Designing a minibinder for a Halomonas head-tail joining protein

The target is a head-tail joining protein from Halomonas, or possibly one domain of it. Its site combines a helical stretch near the N-terminus with neighbouring strands and a loop.

Target sequence: MSFSDLSDRLDEAVMEHLADTQSGTYTPATGDPVTLPVIVERDVERTVGGYQGTVVERRTELSVLLADLPDAKRGETITVGSDTWVLETPLANDGRWITWKVKPERP

Starting binder, 93 residues: SLWELLKDMAEAAGFSDFDIEEQKRLLKENPSEFLKNVFAILSKVIKNMSPPRRRRVLRFFRFAIKKLAKEELKSENAVKIVDERFEEFEKEQ

Modelled complex:
């Protein structure tokens, strides 16, 4: 079995299990909206490295499969239920999943 | 099933002799040794994952293995052992 086939099975199993996996709607600047699975982790505390050493940041993270959304840009939005999230900063990308730091469109 | 997923993971990680029935027996007879096998497999499978993806995969397996242990052994002690071993493994990652 290839790692690609295994990765598909792992991601499917994880997404089906995690309660925070939801359907989201990405709204591009041009073109039609796209519906995709989205994982949102609200108000998590992360230890991040900086020039002056480590800091603790409280943020909301939004993860999607790159295959579902290869071209998303800072400033674009993904709506999940009643929440609309603005893409701020890419945090991680392992070639299969990308995770964005996001903020609510309206505080 | 979780067993079939573990077998496929083992094969992808280079462990050619994962036998589901043998591992079911091992879970019942020596849960600590079963968990060592699970962690050896996970360590190789998650190696190149980004931290957010790795956390999600580990959270899934922690839950799934706890559920499996609870169902197969009908023991809250087995669930506690699984939790403690996952805490140790997660610290090392």
């Amino acid at each position: 079995m290839s790692f690609s086939d295994l990765s598909d099975r792992l991601d499917e199993a994880v997404m089906e299990h995690l309660a925070d996996t939801q359907s989201g709607t990405y709204t591009p600047a041009t073109g039609d909206p796209v519906t995709l699975p989205v994982i949102v982790e609200r108000d998590v505390e992360r230890t991040v490295g900086g020039y002056q050493g480590t800091v603790v940041e409280r943020r909301t993270e939004l993860s999607v499969l790159l295959a579902d959304l290869p071209d998303a840009k800072r400033g674009e939005t993904i709506t999940v239920g009643s929440d609309t999230w603005v893409l701020e900063t890419p945090l991680a990308n392992d070639g299969r999943w990308i995770t964005w730091k996001v903020k609510p469109e309206r505080p | 099933s979780l067993w079939e997923l573990l077998k496929d993971m083992a094969e992808a990680a280079g462990f050619s002799d994962f036998d589901i029935e043998e591992q079911k027996r091992l879970l019942k007879e020596n849960p600590s040794e079963f968990l060592k096998n699970v962690f050896a497999i996970l360590s190789k499978v998650i190696k190149n994952m980004s931290p957010p993806r790795r956390r999600r995969v580990l959270r899934f397996f922690r839950f799934a293995i706890k559920k499996l242990a609870k169902e197969e052994l009908k023991s809250e002690n087995a669930v506690k052992i699984v939790d403690e071993r996952f805490e140790e493994f997660e610290k090392e990652q």

Nothing here has been made or tested; all structures and binding effects are predictions.

The binder meets the site mainly through its first and fourth helices. Each round makes replacements in the template, the best design so far, and is judged against it.

Round 1 makes Leu5Lys, Ser50Tyr and Arg56Trp, and the binder is likely much looser than the template. No reliable complex emerges. In the template, Leu5 rests against target Arg9 and Leu10, Ser50 hydrogen-bonds to target Asp94, and Arg56 lies across target Leu18, Ile39 and Trp97. Lysine may repel Arg9 and the rings may be too bulky, but these effects cannot be separated.

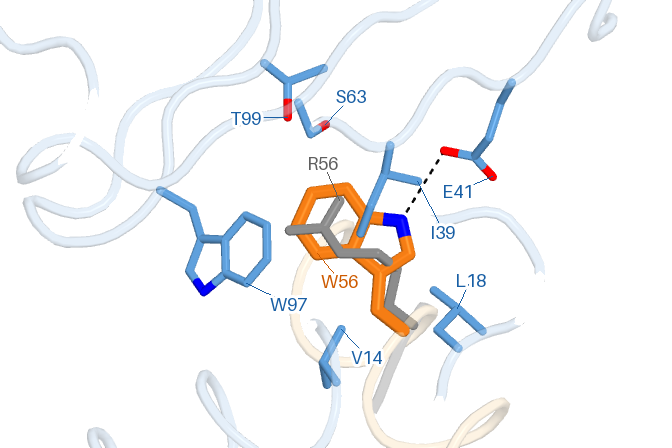
Arg56Trp near target Leu18, Ile39, Ser63 and Trp97, with the old side chain gray, the new one orange and target residues blue. Dashes in these pictures mark polar contacts in a single prediction; the discussion ignores those that don't recur across predictions.

Round 2 makes Met49Gln, Arg55Thr and Phe63Ala. Think of these as a large predicted downgrade, again without a dependable structure. Met49 only grazes the target, but threonine cannot reproduce the salt bridge from Arg55 to target Glu61, and alanine lacks the ring that covers target His17. Either loss could matter.

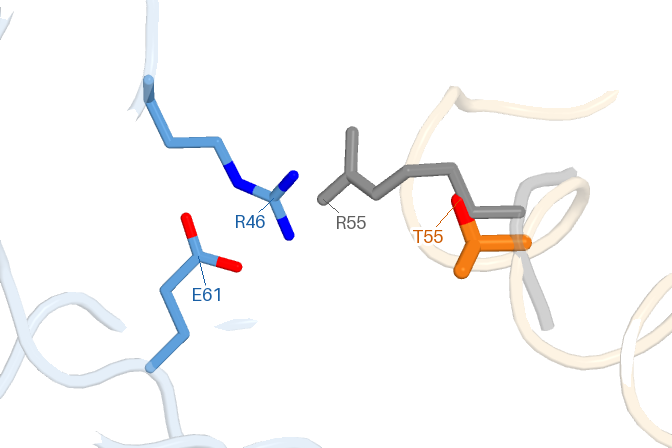
Arg55Thr beside target Arg46 and Glu61.

After Leu5His and Arg59Asn in round 3, predicted binding is far worse than the template's. His5 leaves target Arg9 and Leu10 for Ala13. Arg59 lies along target Leu18 and pairs with Asp20 and Glu41, whereas the short, neutral asparagine merely brushes Leu18. Losing those charge pairs is a plausible cost, although binder Arg56 picks up Asp20.

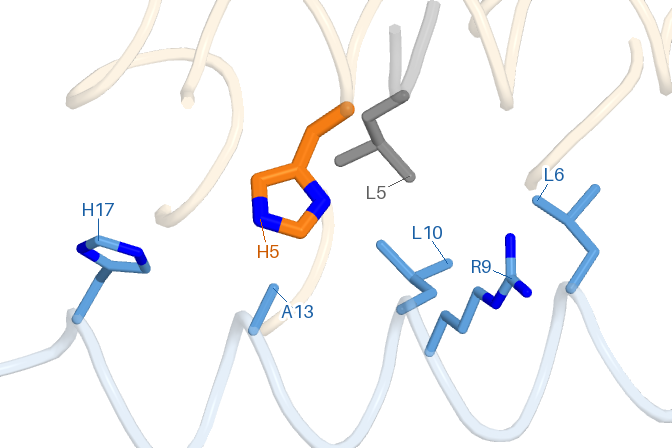
Leu5His among target Arg9, Leu10 and Ala13.

In round 4, with Leu5Val and Arg55Tyr, predicted affinity is reduced. Val5 keeps target Leu10 but loses Arg9. Tyr55 trades the salt bridge with target Glu61 for a hydrogen bond and reaches Ala92 and Thr99. The binder also sits differently, so the result may reflect more than these local exchanges.

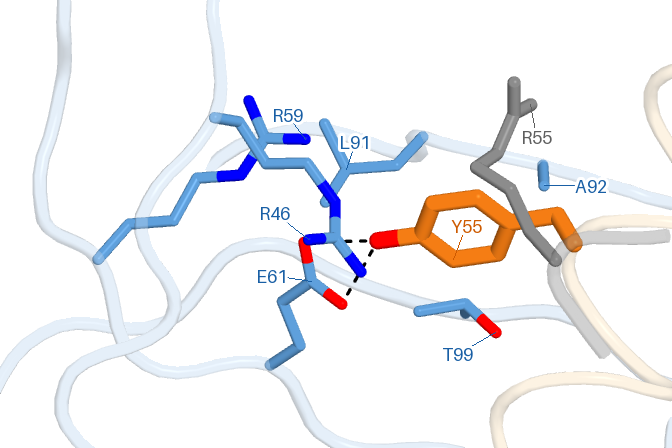
Arg55Tyr near target Glu61, Ala92 and Thr99, with the old binder laid onto the new pose.

Round 5 brings Met9Glu, Ala12Met and Arg55Thr, which modelling suggests greatly hinder recognition. Met12 gains contact with target Phe3 and Leu6, but Glu9 sets a charge against that same nonpolar leucine, and Thr55 loses target Glu61 without finding another partner. Binder Leu5 also loses its contacts. An ill-placed charge and a missing salt bridge may outweigh the added packing.

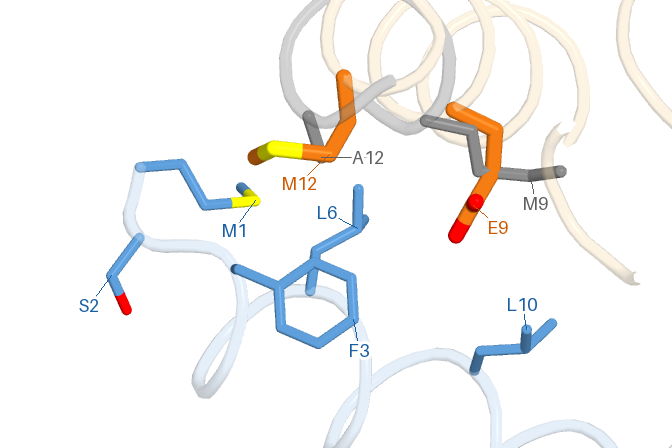
Ala12Met and Met9Glu near target Phe3, Leu6 and Leu10.

Round 6 makes Asp8Arg and Phe60Lys, leaving the binder likely far looser. Its position on the target becomes uncertain. Asp8 pairs with target Arg9, so reversing its charge should turn attraction into repulsion. Phe60 covers target Ala13, Val14 and His17, a largely nonpolar patch where burying lysine is probably costly.

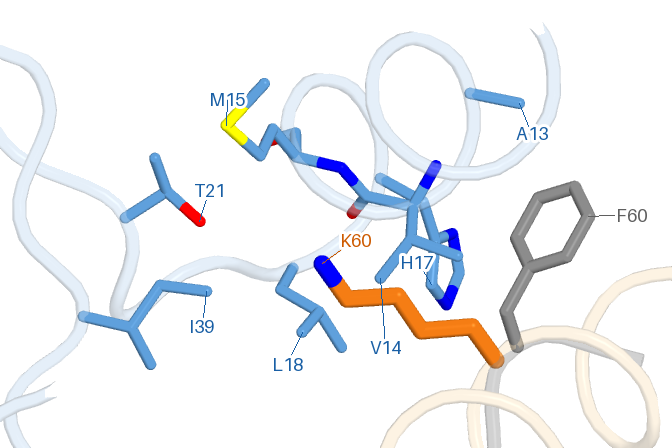
Phe60Lys near target Ala13, Val14 and His17, with the variant laid onto the earlier pose.

Round 7 pairs Met49Asp with Ser50Tyr, a steep predicted downgrade. No trustworthy complex forms. Aspartate could bring negative charge close to target Asp94, while tyrosine is unlikely to copy serine's short-range hydrogen bonding to that residue.

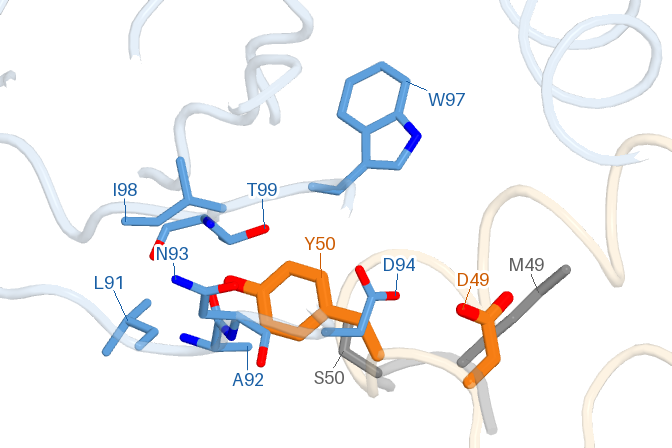
Ser50Tyr and Met49Asp near target Asp94 and Trp97, with the variant laid onto the earlier pose.

After Glu4Asp and Arg56Leu in round 8, predicted binding is better than the template's. Position 4 only skims target Arg9, before and after. Leu56 gives up arginine's hydrogen bond to target Ser63 but keeps Leu18, Ile39 and Trp97. It probably helps to cover this greasy patch without burying a charge, though leucine is not tested alone. Both replacements enter the template.

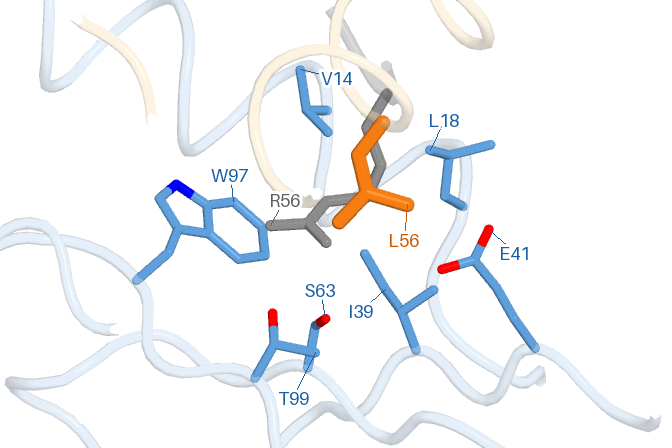
Arg56Leu among target Leu18, Ile39, Ser63 and Trp97.

In round 9, with Asp8Glu, Arg53His and Val57Thr, predicted affinity is essentially unchanged. Glu8 preserves the salt bridge to target Arg9. His53 exchanges salt bridges with target Asp11 and Asp94 for hydrogen bonds, and no longer sets a like charge beside target Arg96, so loss and relief may balance. Thr57, like valine, only brushes target Leu10 and Val14. The template stays.

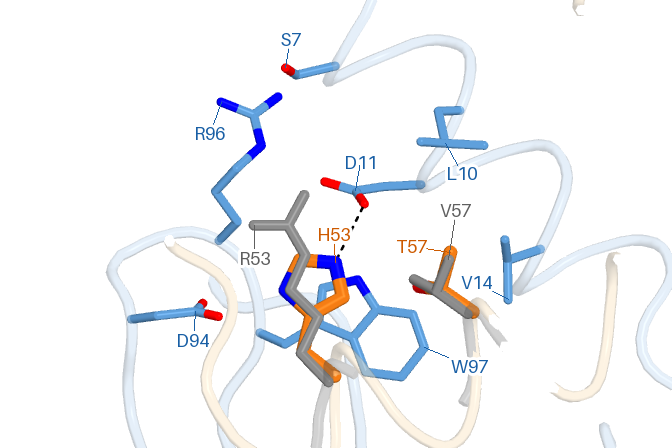
Arg53His and Val57Thr near target Leu10, Asp11, Asp94 and Trp97.

Round 10 brings Pro52Gln and Ala64Thr, which modelling suggests enhance recognition. Proline simply rests on target Ala92 and Thr99, whereas glutamine touches Ala92 and Trp97 and hydrogen-bonds to Thr99 and the Trp97 backbone. Thr64 reaches target His17, where alanine has no steady contact. These gains seem to outweigh Leu56 slipping off target Leu18 and Ile39, and Arg53 losing its bridge to target Asp94. Both replacements are carried forward.

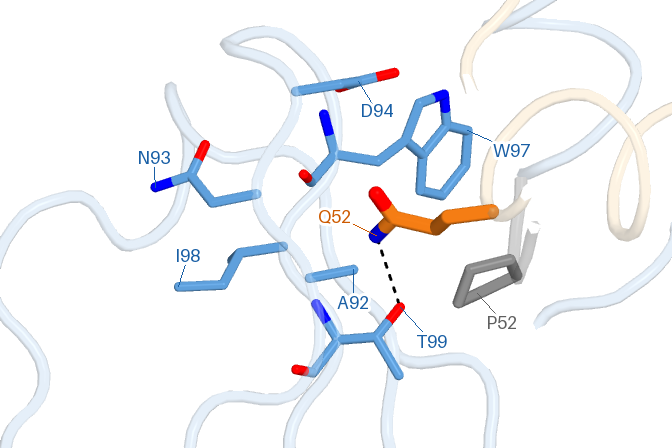
Pro52Gln beside target Ala92, Trp97 and Thr99.

Round 11 makes Leu56Phe and Arg59Asn, and the binder is likely much looser than the template. Phe56 adds target Ile39 and Ser63 to its Trp97 contact, but binder Gln52 comes away from target Ala92 and Trp97. Asn59 loses both target Leu18 and the salt bridge to Glu41. This echoes round 3, though neither round isolates the asparagine.

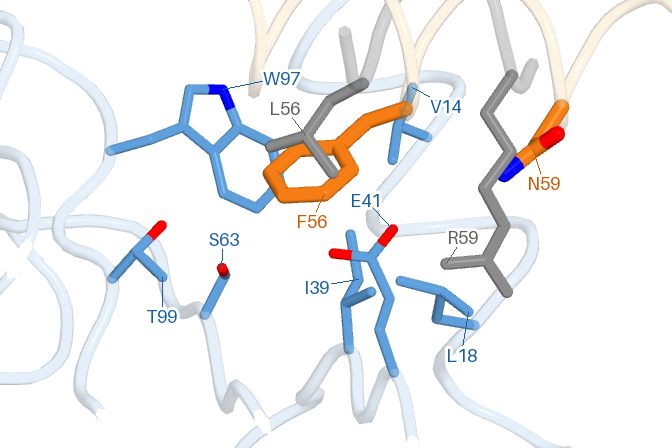
Leu56Phe and Arg59Asn near target Leu18, Ile39, Glu41 and Trp97.

Round 12 makes Leu56Arg and Phe60Leu. Think of the pair as a major predicted downgrade. The restored arginine regains its hydrogen bond to target Ser63 and touches Val14, Ile39 and Trp97, while Leu60 keeps most of phenylalanine's patch but loses target Leu18. Gln52 again parts from target Ala92 and Trp97, suggesting that a longer residue at 56 disturbs it.

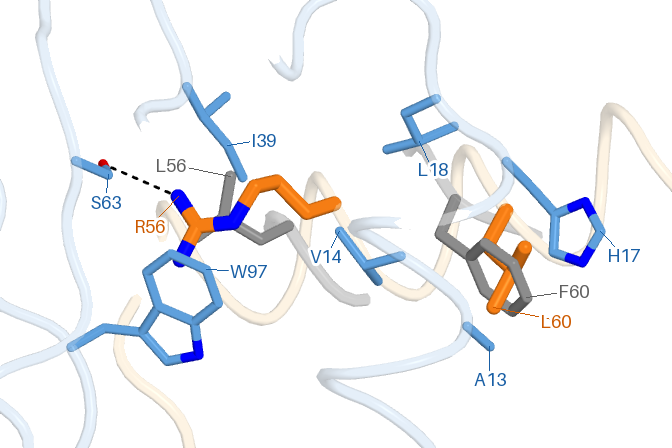
Leu56Arg and Phe60Leu near target Val14, His17, Ser63 and Trp97.

After Leu56Trp, Phe60Leu and Phe63Met in round 13, predicted binding is far worse than the template's. Trp56 spreads over target Val14, Leu18, Ile39, Ser63 and Trp97. Leu60 again loses target Leu18, which Met63 now reaches, and Gln52 suffers the same losses as before. Touching more of the target is evidently no guarantee of a better fit.

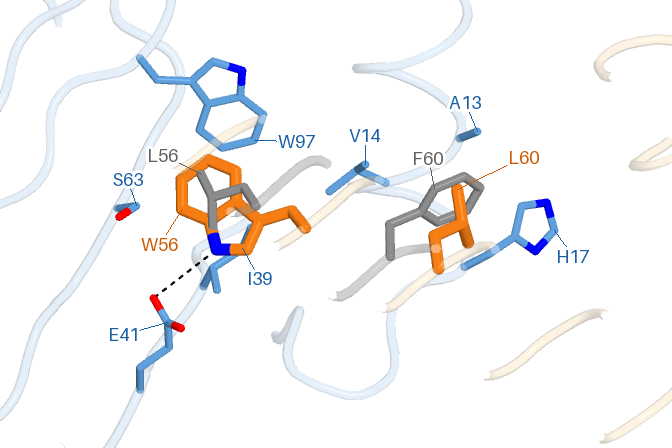
Leu56Trp and Phe60Leu near target Val14, His17, Ile39 and Trp97.

In round 14, with Val45Ser, Arg53Lys and Phe60Met, predicted affinity is about unchanged. Ser45 gives up only a glancing contact with target Leu10. Lys53 loses target Trp97 but keeps the salt bridge to Asp11 and a hydrogen bond to Ser7. Met60 covers target Ala13, Val14, His17 and Leu18 as phenylalanine does, so a ring appears dispensable. The template stays.

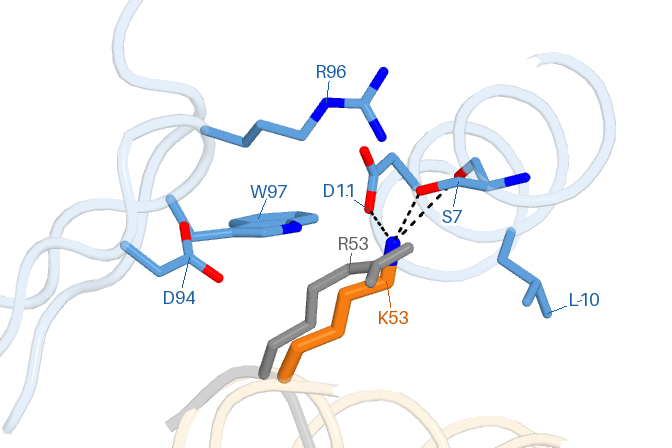
Arg53Lys near target Ser7, Asp11 and Trp97.

Round 15 brings Gln52Trp and Phe60Gly, which modelling suggests severely hinder recognition. Trp52 lies against target Glu61, Ala92 and Thr99 without glutamine's hydrogen bonds. Glycine leaves the patch around target Val14 largely uncovered and may also destabilize the binder's helix.

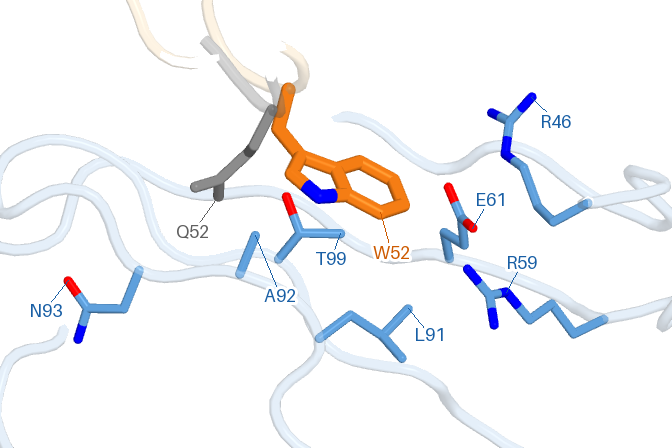
Gln52Trp near target Glu61, Ala92 and Thr99.

Round 16 makes Asp4Asn, Leu5His and Gln52His, leaving the binder likely far looser. Asn4 loses a faint contact with target Arg9, and His5 settles against target Ala13, as in round 3. His52 keeps a hydrogen bond to target Thr99 but loses Trp97, while binder Thr64 leaves target His17. These modest shifts do not clearly explain so large a drop.

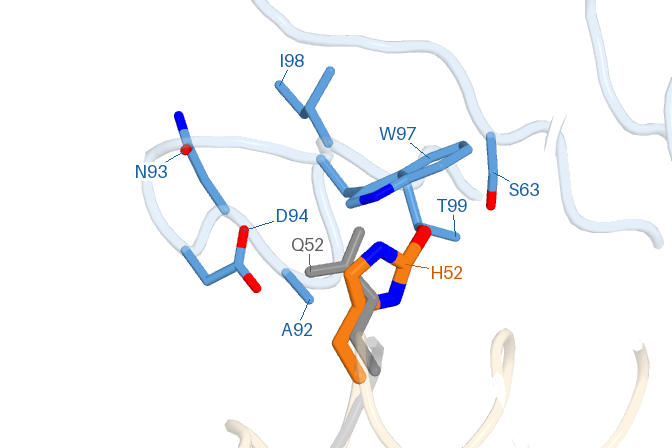
Gln52His beside target Ala92, Trp97 and Thr99.

Round 17 makes Lys44Val, Val57Thr and Phe63Glu. Think of these as a predicted upgrade. Position 44 has no steady target contact either way, and Thr57 keeps valine's contact with target Leu10. Where Phe63 by now only grazes target His17, glutamate lies against it and forms a hydrogen bond. That bond is a plausible source of the gain, along with Leu56 regaining target Leu18, even though Gln52 loses target Trp97. All three replacements are kept.

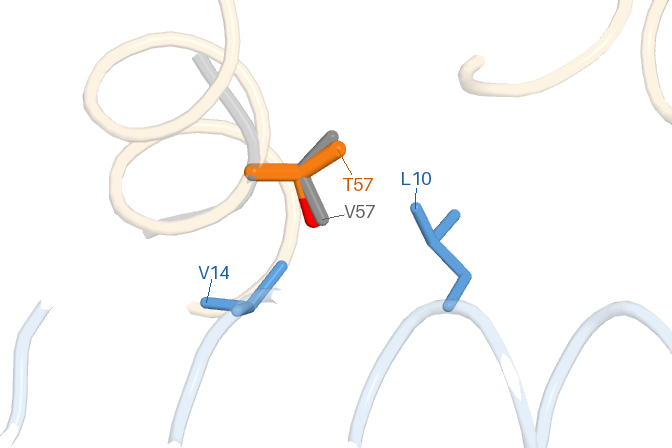
Val57Thr beside target Leu10 and Val14.

This last template is the best design overall, carrying Glu4Asp, Lys44Val, Pro52Gln, Arg56Leu, Val57Thr, Phe63Glu and Ala64Thr. Its interface is modelled with confidence, and it is predicted to bind far better than the starting design.

Final sequence: SLWDLLKDMAEAAGFSDFDIEEQKRLLKENPSEFLKNVFAILSVVIKNMSPQRRRLTLRFFRETIKKLAKEELKSENAVKIVDERFEEFEKEQ

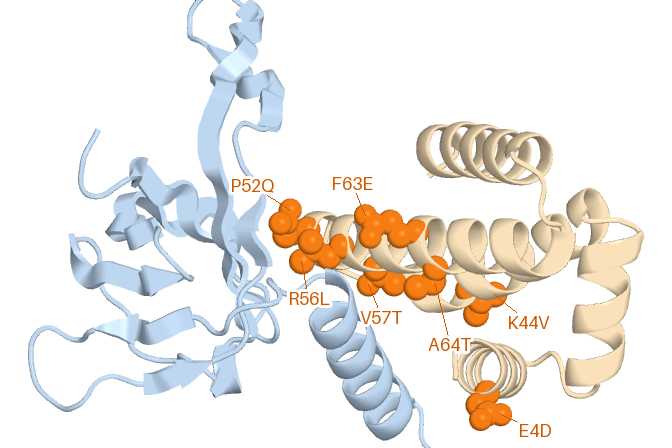
The final complex, with the target pale blue, the binder pale orange and side chains that differ from the start as orange spheres.

For this target, the predictions favor a nonpolar centre with polar partners around it, though every round changes several residues, so single preferences remain inferences. At the centre, they favor leucine at binder position 56 against target Leu18, Ile39 and Trp97, and phenylalanine or methionine at 60 over target Ala13, Val14 and His17. Binder Met9 and Phe61 cover target Leu6 and Leu10.

Around the centre, they favor an acid at binder position 8 for target Arg9, serine at 50 for target Asp94, glutamine at 52 for target Thr99, and arginine, lysine or histidine at 53 for target Asp11. Arginines at 55 and 59 pair with target Glu61 and Glu41, while Glu63 and Thr64 engage target His17. The predictions argue against bulky or charged residues at 56, lysine or glycine at 60, rings at 50 and 52, replacing Leu5, and giving up the positive charges at 55 and 59.